Q: The target is a Roadblock/LAMTOR2 domain-containing protein from a Thorarchaeota archaeon, with this sequence: MQSAAGVVGTKHKIDTVLIGTNRRYGDVMRGCVIVNERGLVIASMAEDQSMVTAMAAMTALIADTAHRAASNVGLSSPSSVVIRTPDGTYAVVEFTMRGRPFRVGALLKDQCKRTWFRRQLSPERIIEEISTRVRRILEER

The starting design is a 68-residue minibinder: QERREEEARALIEEAERLQRETFREASPEQHDPIREFFEETKRRIRNGADLNEVRSEMRLGQVLFTLQ

Computed backbone of the complex, before any changes:
């Protein structure tokens, strides 16, 4: 049975995952959103709230398009999508929890400018870590 | 600012819509906790809570109350 205090505690745990993961990887995320099956943001991390709204829409579009593309060529459902540009990287991953899809979208800083003296960043690793930790938090319910 | 008041009113309306949707999808034994949660959410909005924080929290609440 879920309670109001339980919702607040769960939100805090998810927020802690977003902030903590970003810090462990060197503050490389400009923004991150977690959306439910309707594309509504249930948690986010960003300095600009208008970015959160845009990212929720783009995360949903990217995930839906990837599913359609995979289906059209006979591939299984995609596990992740990464869009690399000179200005940054956008990564999306989907997880399912009790039959309901959730998506994580992250906008990463330009690695060439920010990581000249650091190891190459793996967008897949960051977003999969967030996905795994958030899924575990939601499974506790 | 007056913009916050307008946004707060809109968010209260969303909370009322989410409560109705959550009642329809959740099991009956969850109805009292759901009502308590959304009434507290509206109180927090009226008392000046951060609207961006409340918005995502109440949407998470709907998810948690309706998980199978």
């Amino acid at each position: 049975m879920q309670s109001a205090a339980g919702v607040v505690g769960t939100k805090h745990k998810i927020d802690t995952v977003l902030i903590g993961t970003n810090r462990r990887y060197g503050d490389v995320m400009r923004g991150c959103v977690i959306v439910n099956e309707r594309g509504l943001v249930i948690a986010s991390m960003a300095e600009d709230q208008s970015m959160v709204t845009a990212m929720a829409a783009m995360t949903a579009l990217i995930a839906d398009t990837a599913h359609r593309a995979a289906s059209n060529v006979g591939l299984s459902s995609p596990s992740s999508v990464v869009i690399r540009t000179p200005d940054g990287t956008y990564a999306v991953v989907e997880f399912t929890m009790r039959g309901r899809p959730f998506r994580v979208g992250a906008l990463l800083k330009d690695q060439c400018k920010r990581t000249w003296f650091r190891r190459q960043l793996s967008p897949e690793r960051i977003i999969e870590e967030i996905s795994t930790r958030v899924r575990r938090i939601l499974e506790e319910r | 600012q007056e913009r916050r008041e307008e946004e707060a009113r809109a968010l209260i309306e969303e909370a009322e819509r989410l409560q109705r949707e959550t009642f329809r999808e959740a099991s009956p034994e969850q109805h009292d906790p759901i009502r308590e949660f959304f009434e507290e959410t509206k109180r927090r909005i009226r008392n000046g809570a951060d609207l961006n924080e409340v918005r995502s929290e109440m949407r998470l609440g709907q998810v948690l109350f309706t998980l199978q």

How does it sit on the target?

A: Nothing here is measured in a lab; structures and outcomes alike are computed predictions. The binder's third helix lays Leu60, Val63, Leu64 and Phe65 against a surface that includes the target's Val7, Thr10, Ile14, Ile42 and Phe102. Its second helix meets the target's N-terminal stretch, from Met1 to Val7. Binder Glu21 and Glu53 form salt bridges with target Arg38 and Lys11, respectively.

Q: The first design is L67M. Leu67, in the binder's tail, rests against target Met97 and Arg98. If I only keep mutations predicted to improve binding, does it qualify?

A: It qualifies; predicted binding goes up. Met67 lies against Met97 alone. A flexible side chain may suit this loop, though the contacts don't explain the gain. L67M becomes the reference, the best design so far, on which further mutations are made.

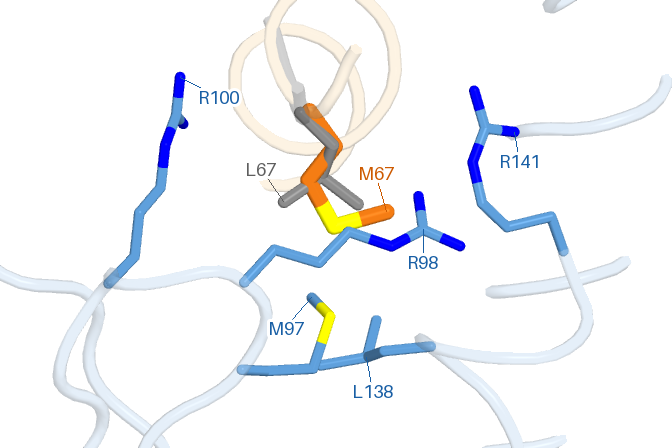
L67M near target Met97 and Arg98, with the old side chain gray, the new one orange and target residues blue. Each close-up shows one of several predicted models, with close polar atoms joined by dashes; the text counts only contacts that most of the models share.

Q: Binder Leu60, on the third helix, nestles among target Thr10, Lys11, Ile14 and Ile42. Is L60Y predicted to be tolerated without loss of affinity?

A: No, predicted affinity falls sharply, and the binder can no longer be placed with confidence. There are no new contacts to read, but a rigid ring with a polar hydroxyl probably fits poorly in this largely hydrophobic pocket.

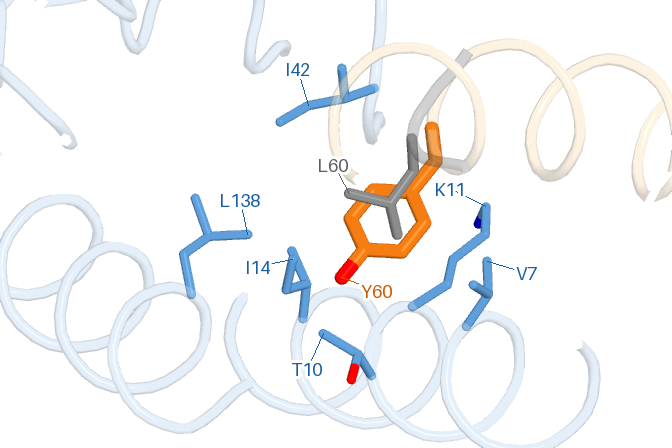
L60Y among target Thr10, Lys11, Ile14 and Ile42.

Q: Pro33, in the binder's second helix, touches target Met1. Should P33D be considered a downgrade from the reference?

A: No, a predicted upgrade. Asp33 sits against target Ser3, while binder Glu36 gains contact with Ala4 and Phe65 with Ser3. Removing proline may let the helix settle closer, and a small polar side chain plausibly suits the serine. P33D joins the reference.

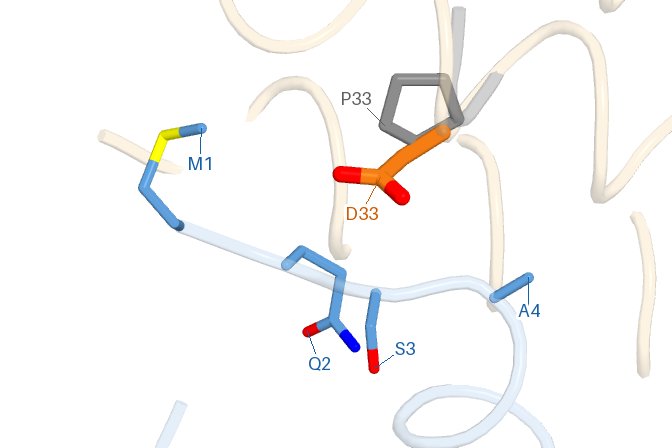
P33D beside target Met1, Gln2, Ser3 and Ala4.

Q: On the same helix, Gln30 lies against target Met1 and Gln2 and hydrogen-bonds to the Gln2 backbone. Is Q30R likely to harm binding?

A: Yes, it is predicted to be harmful. Arg30 finds no lasting partner, and binder Asp33 and Glu36 lose touch with target Ser3 and Ala4. The glutamine's hydrogen bond seems to help hold the target's N-terminus in place.

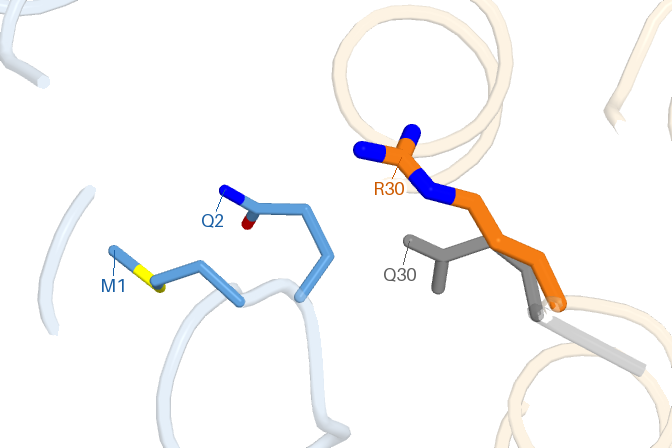
Q30R near target Met1 and Gln2.

Q: L60M changes the leucine that sits among target Thr10, Lys11, Ile14 and Ile42. Does it make the cut for better predicted binding?

A: It doesn't; predicted binding drops steeply. Met60 trades Thr10 for Val7, and binder Leu64 gains contact and a backbone hydrogen bond with target Arg141. But binder Asp33 and Glu36 lose their contacts, and Glu53 its salt bridge. Hydrophobicity alone appears insufficient; leucine's branched shape may set how the whole binder sits.

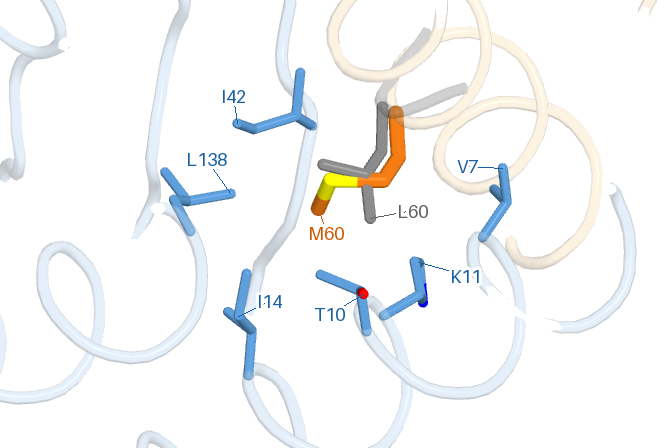
L60M among target Val7, Thr10, Lys11, Ile14 and Ile42.

Q: Now G61D with L64A, both on the third helix. Gly61 only grazes target Val7, while Leu64 covers Gln2, Val7 and Thr10. Is the pair tolerated in the prediction?

A: No, much of the predicted affinity is lost, and no reliable binding arrangement emerges. Alanine removes hydrophobic bulk and aspartate brings a charge near Val7. Either could be responsible, and this design cannot separate them.

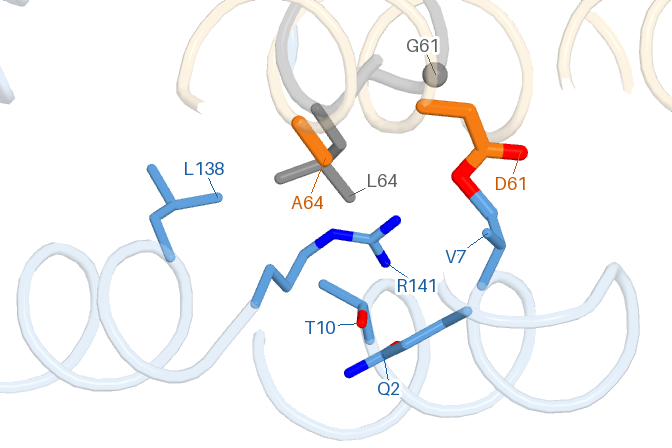
L64A and G61D near target Gln2, Val7 and Thr10.

Q: Binder Asp33 touches target Ser3, and Arg59, on the third helix, leans on target Leu40. Is D33F with R59P a step down from the reference?

A: Yes, a predicted downgrade. Phe33 hardly reaches Ser3, while Pro59 touches Leu40 and Val41. Binder Leu60 gains target Val7, but Gln30 loses Met1 and its hydrogen bond, and Glu36 loses Ala4. Proline may distort the helix, or the ring may unsettle the target's N-terminus; neither mutation is isolated.

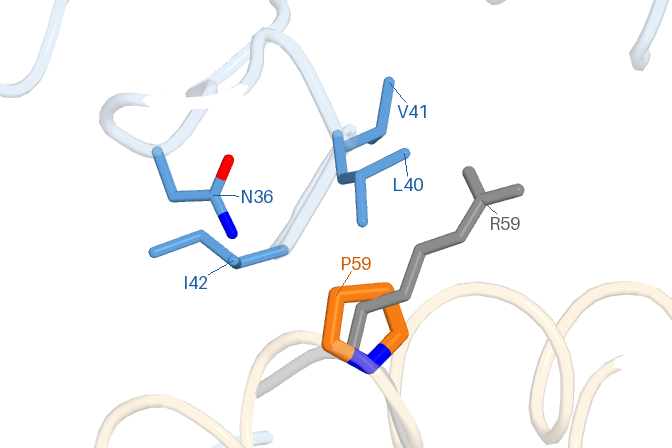
R59P near target Asn36, Leu40, Val41 and Ile42.

Q: Glu21, on the binder's first helix, pairs with target Arg38, and binder Phe65 spans target Gln2, Ser3 and Val7. Would E21K with F65M be expected to hurt binding?

A: Yes, and the predicted harm is large. Lys21 puts a positive charge near Arg38, and Met65 keeps only Gln2. Binder Glu40 and Leu60 gain target Ala4 and Val7, but Gln30 loses Met1 and its hydrogen bond, and Asp33 loses Ser3. Repulsion and loss of the broad ring could both contribute.

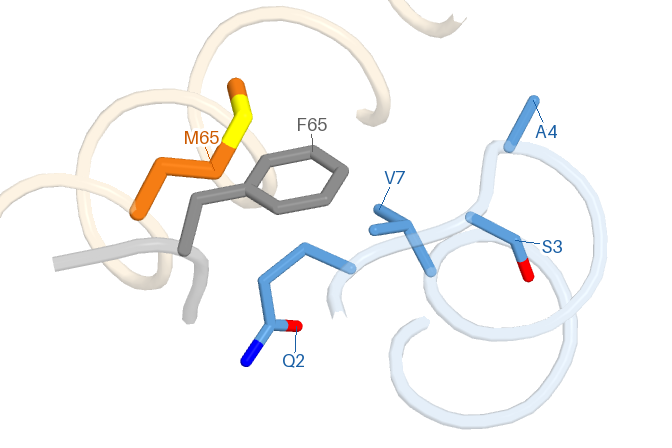
F65M near target Gln2, Ser3, Ala4 and Val7.

Q: Q30V replaces the glutamine that touches target Met1 and hydrogen-bonds to the Gln2 backbone. Does it qualify as a predicted improvement?

A: It doesn't; predicted binding falls a long way. Val30 holds no stable contact. Binder Asn52 gains a hydrogen bond to target Gln49, but Asp33 and Glu36 lose their contacts and Glu53 its salt bridge. Valine is short and lacks a polar group, so, like arginine, it probably cannot reproduce glutamine's grip.

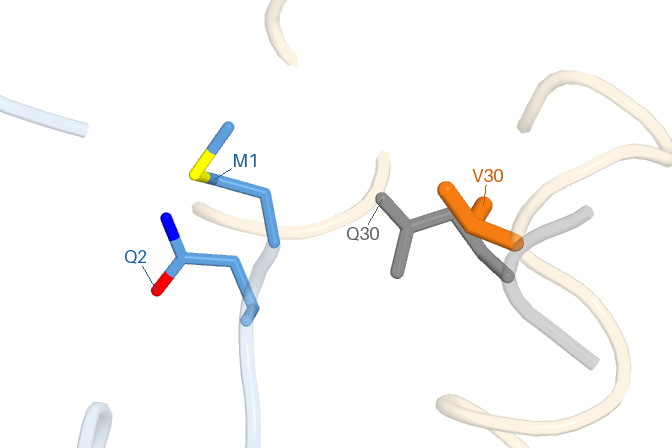
Q30V near target Met1 and Gln2.

Q: Next is E21K with F37M. Glu21 pairs with target Arg38, and Phe37, on the second helix, covers target Ala4 and Val7. Does predicted affinity survive?

A: No, some predicted affinity is lost. Met37 keeps both neighbors, while Lys21 again faces Arg38 with a like charge. That makes the charge reversal a reasonable suspect, although it never appears alone and methionine may pack less well than the ring.

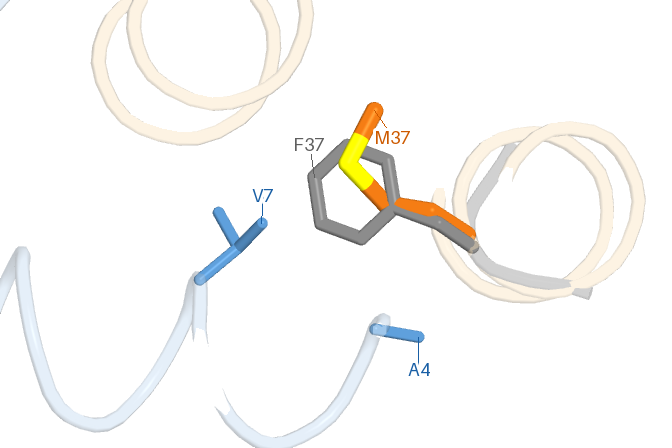
F37M beside target Ala4 and Val7.

Q: Binder Leu64 rests on target Gln2, Val7 and Thr10. Should L64V count as a downgrade?

A: Yes, a predicted downgrade. Val64 touches the same residues, though binder Glu36 loses target Ala4. Valine is shorter and less comfortable in a helix, so it probably fills this space less well.

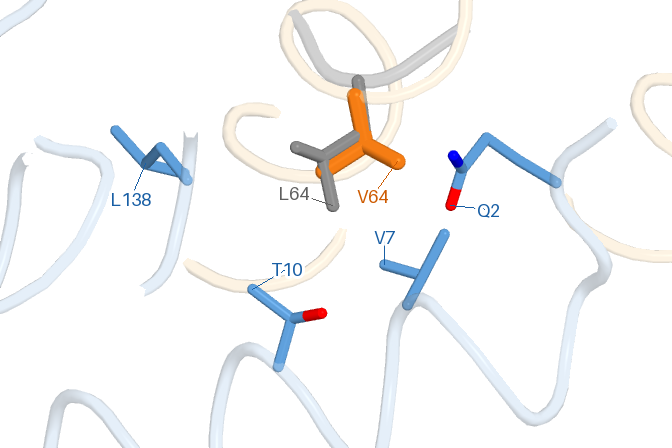
L64V near target Gln2, Val7 and Thr10.

Q: Glu53, on the third helix, forms a salt bridge with target Lys11 but also lies near the negative Asp15. Is E53S likely to be harmful?

A: No, it is predicted to be neutral. Ser53 only brushes Lys11. Losing the attraction to Lys11 may be offset by relieving the repulsion from Asp15. The reference keeps Glu53.

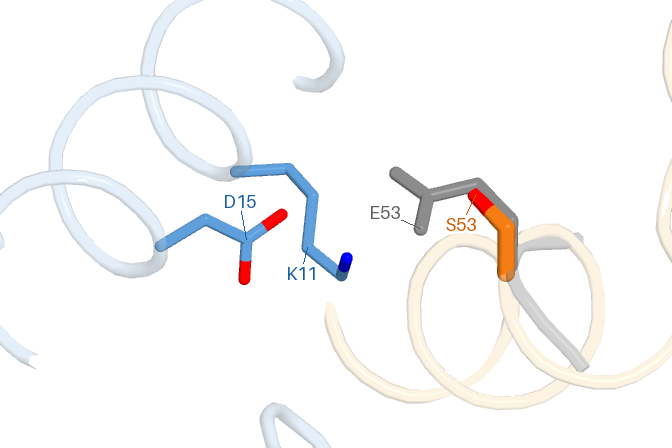
E53S near target Lys11 and Asp15.

Q: R59D swaps the charge of the binder arginine that leans on target Leu40. With room only for predicted gains, would I keep it?

A: No; predicted binding goes down. Asp59 still touches Leu40, but binder Ser56 loses target Ile42. A short side chain may hold its charge too close to this hydrophobic patch, whereas arginine can keep its own farther away.

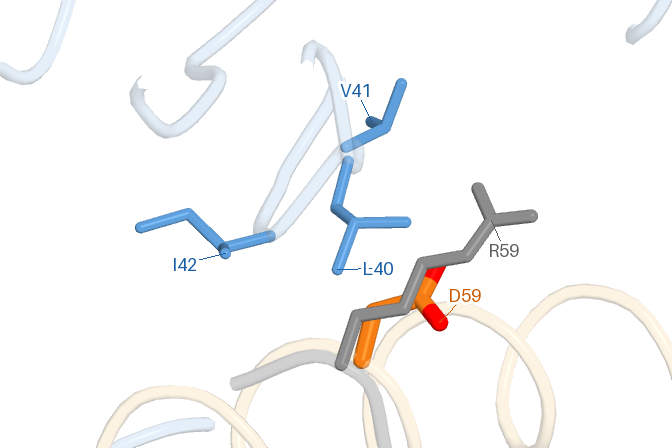
R59D near target Leu40, Val41 and Ile42.

Q: E53K reverses the charge of the glutamate that pairs with target Lys11 and lies near Asp15. Is it tolerated in the prediction?

A: No, predicted affinity declines. Lys53 finds no regular partner, not even Asp15, although binder Leu64 gains contact with target Arg141. Since serine gives up the salt bridge at no apparent cost, placing a positive charge near Lys11 is the likelier problem.

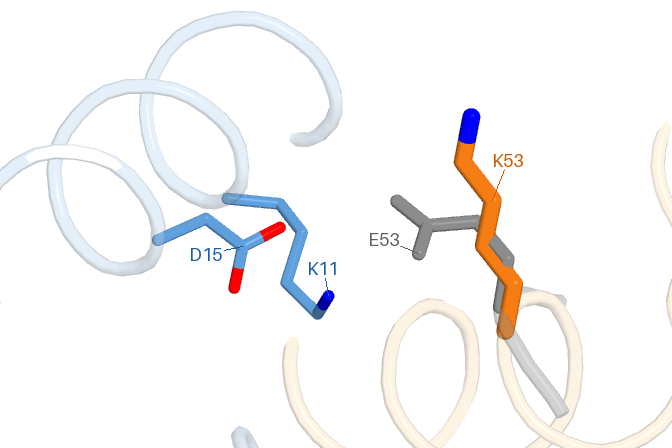
E53K near target Lys11 and Asp15.

Q: What about E53N with R59N? Glu53 sits between target Lys11 and Asp15, and Arg59 leans on Leu40. Is that a downgrade from the reference?

A: No, a predicted upgrade. Asn53 hydrogen-bonds to Lys11 without bringing a charge near Asp15. Asn59 keeps Leu40 and adds a hydrogen bond to the target's Val41 backbone, and binder Asn52 gains one to target Gln49. Neutral amides seem to suit both spots, though the credit cannot be divided. Both mutations enter the reference.

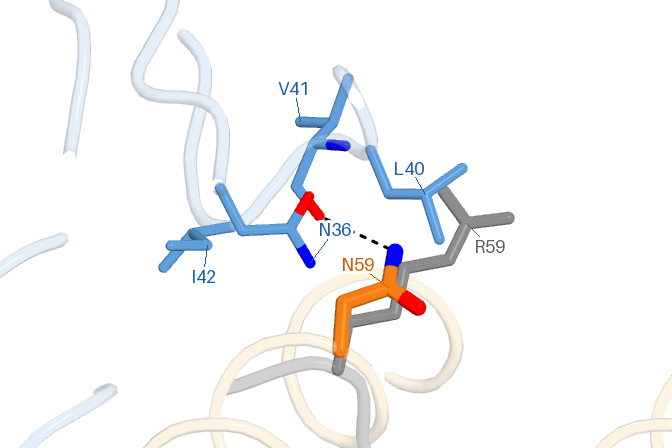
R59N near target Asn36, Leu40, Val41 and Ile42.

Q: Gln30 touches target Met1 and Gln2, bonding to the latter's backbone, and Glu57, on the third helix, lies along target Lys11. Is Q30M with E57Y likely to harm binding?

A: Yes, the pair is predicted to be harmful. Tyr57 spreads over Val7, Val8 and Lys11, but Met30 keeps only Met1, and binder Asn53 loses its hydrogen bond to Lys11. Losing glutamine's backbone bond fits the other results at position 30, though tyrosine may share the blame.

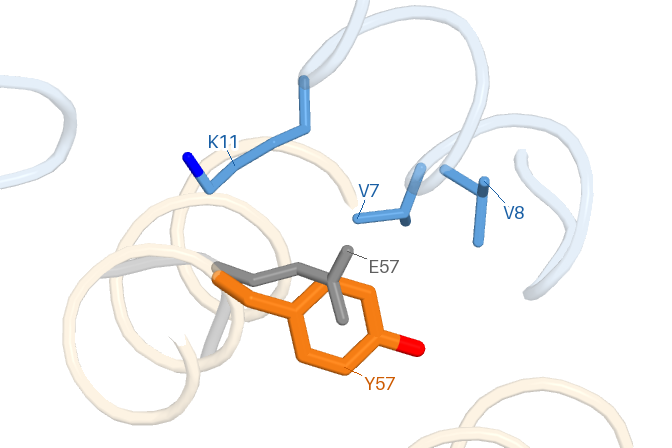
E57Y beside target Val7, Val8 and Lys11.

Q: L60F puts a ring where leucine meets target Thr10, Lys11, Ile14 and Ile42. Does it earn a place by improving predicted binding?

A: It doesn't; predicted binding is far weaker. Phe60 keeps those neighbors and adds Val7 and Leu138, and binder Phe37 reaches target Val8. Yet Asn53 loses its bond to Lys11, and Phe65 loses Ser3. Touching more need not mean fitting better: with tyrosine, methionine and phenylalanine all faring badly, the pocket appears to select for leucine's shape.

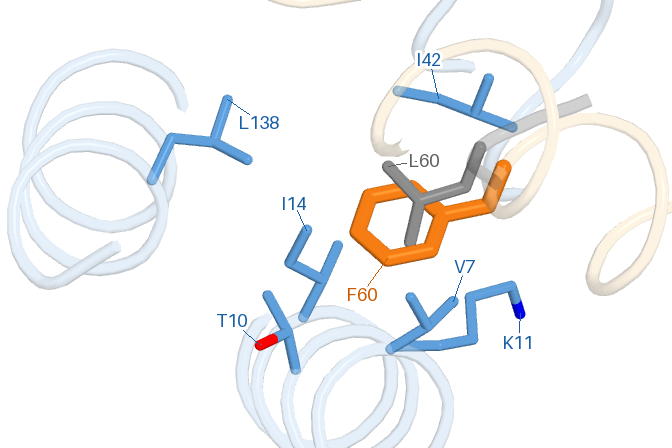
L60F among target Val7, Thr10, Lys11, Ile14, Ile42 and Leu138.

Q: Glu36, on the binder's second helix, touches target Ala4. Is E36L tolerated without a predicted loss?

A: Yes, with predicted affinity essentially unchanged. Leu36 also touches Ala4, and binder Asp33 gains a hydrogen bond to that residue's backbone. So small a contact probably offers leucine little to bury. The reference keeps Glu36.

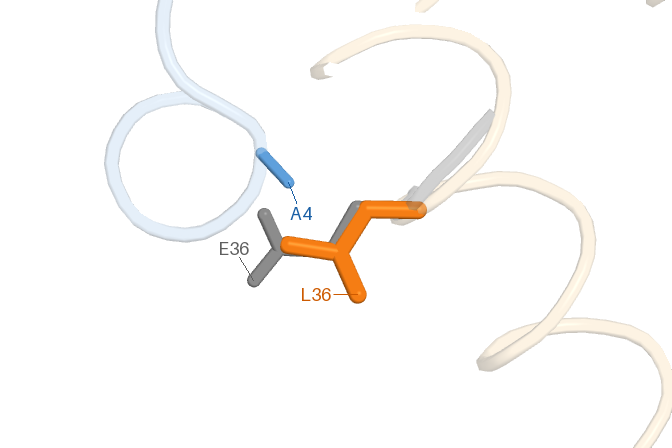
E36L beside target Ala4.

Q: Glu25, on the first helix, forms a salt bridge with target Arg38, while the binder's C-terminal Gln68 has no consistent partner. Is E25D with Q68E a downgrade?

A: No, it is predicted to be a lateral move. The shorter Asp25 loses Arg38, while Glu68 comes to rest against target Arg98. The effects may cancel, or both may be small. Neither mutation is carried forward.

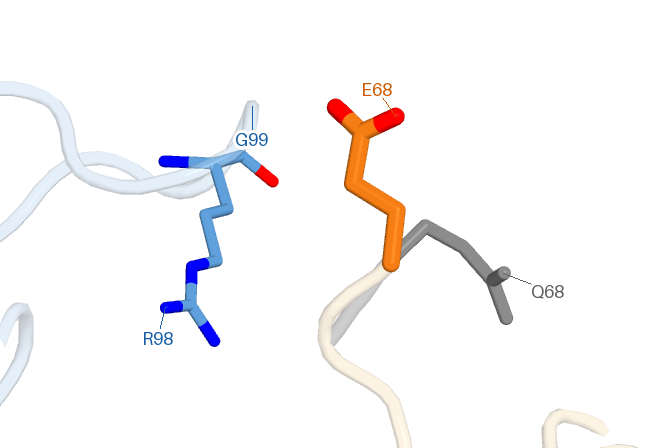
Q68E near target Arg98 and Gly99.

Q: Which design comes out best overall?

A: The one carrying P33D, E53N, R59N and L67M. Its interface is confidently modelled, and it is predicted to bind far better than the starting design. Its sequence is: QERREEEARALIEEAERLQRETFREASPEQHDDIREFFEETKRRIRNGADLNNVRSEMNLGQVLFTMQ

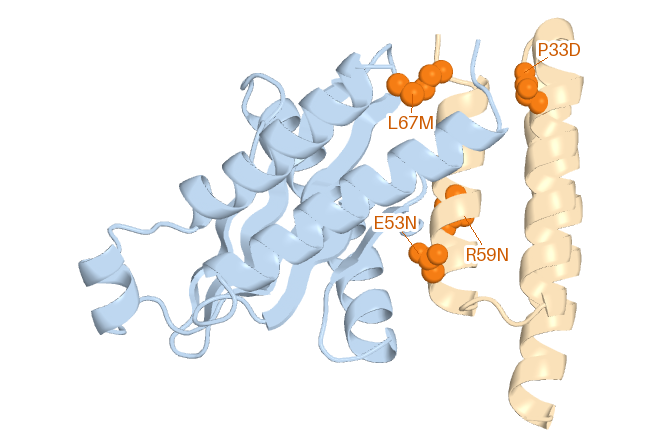
The final complex, with the target pale blue, the binder pale orange and side chains that differ from the start as orange spheres.

Q: What does this target want from a binder?

A: The predictions favor a closely fitted hydrophobic center on the third helix: leucine at 60, among target Thr10, Lys11, Ile14 and Ile42, and leucine at 64, over Val7 and Thr10. At the target's N-terminus, they favor glutamine at binder position 30 for its backbone hydrogen bond, and aspartate over proline at 33. In the tail, methionine at 67 is preferred to leucine beside target Met97.

Around that center, they favor asparagines at 53 and 59, as a pair, bonding to target Lys11 and the Val41 backbone. Keeping binder Phe37, Phe65 and Glu21, the last facing target Arg38, also looks prudent, though that evidence comes only from combined mutations. Position 36 accepts either glutamate or leucine.

The predictions disfavor rings or methionine at 60, a smaller side chain at 64, replacing Gln30, aspartate at 59, and lysine at 53 or, less certainly, at 21, where it would face the target's own positive charges.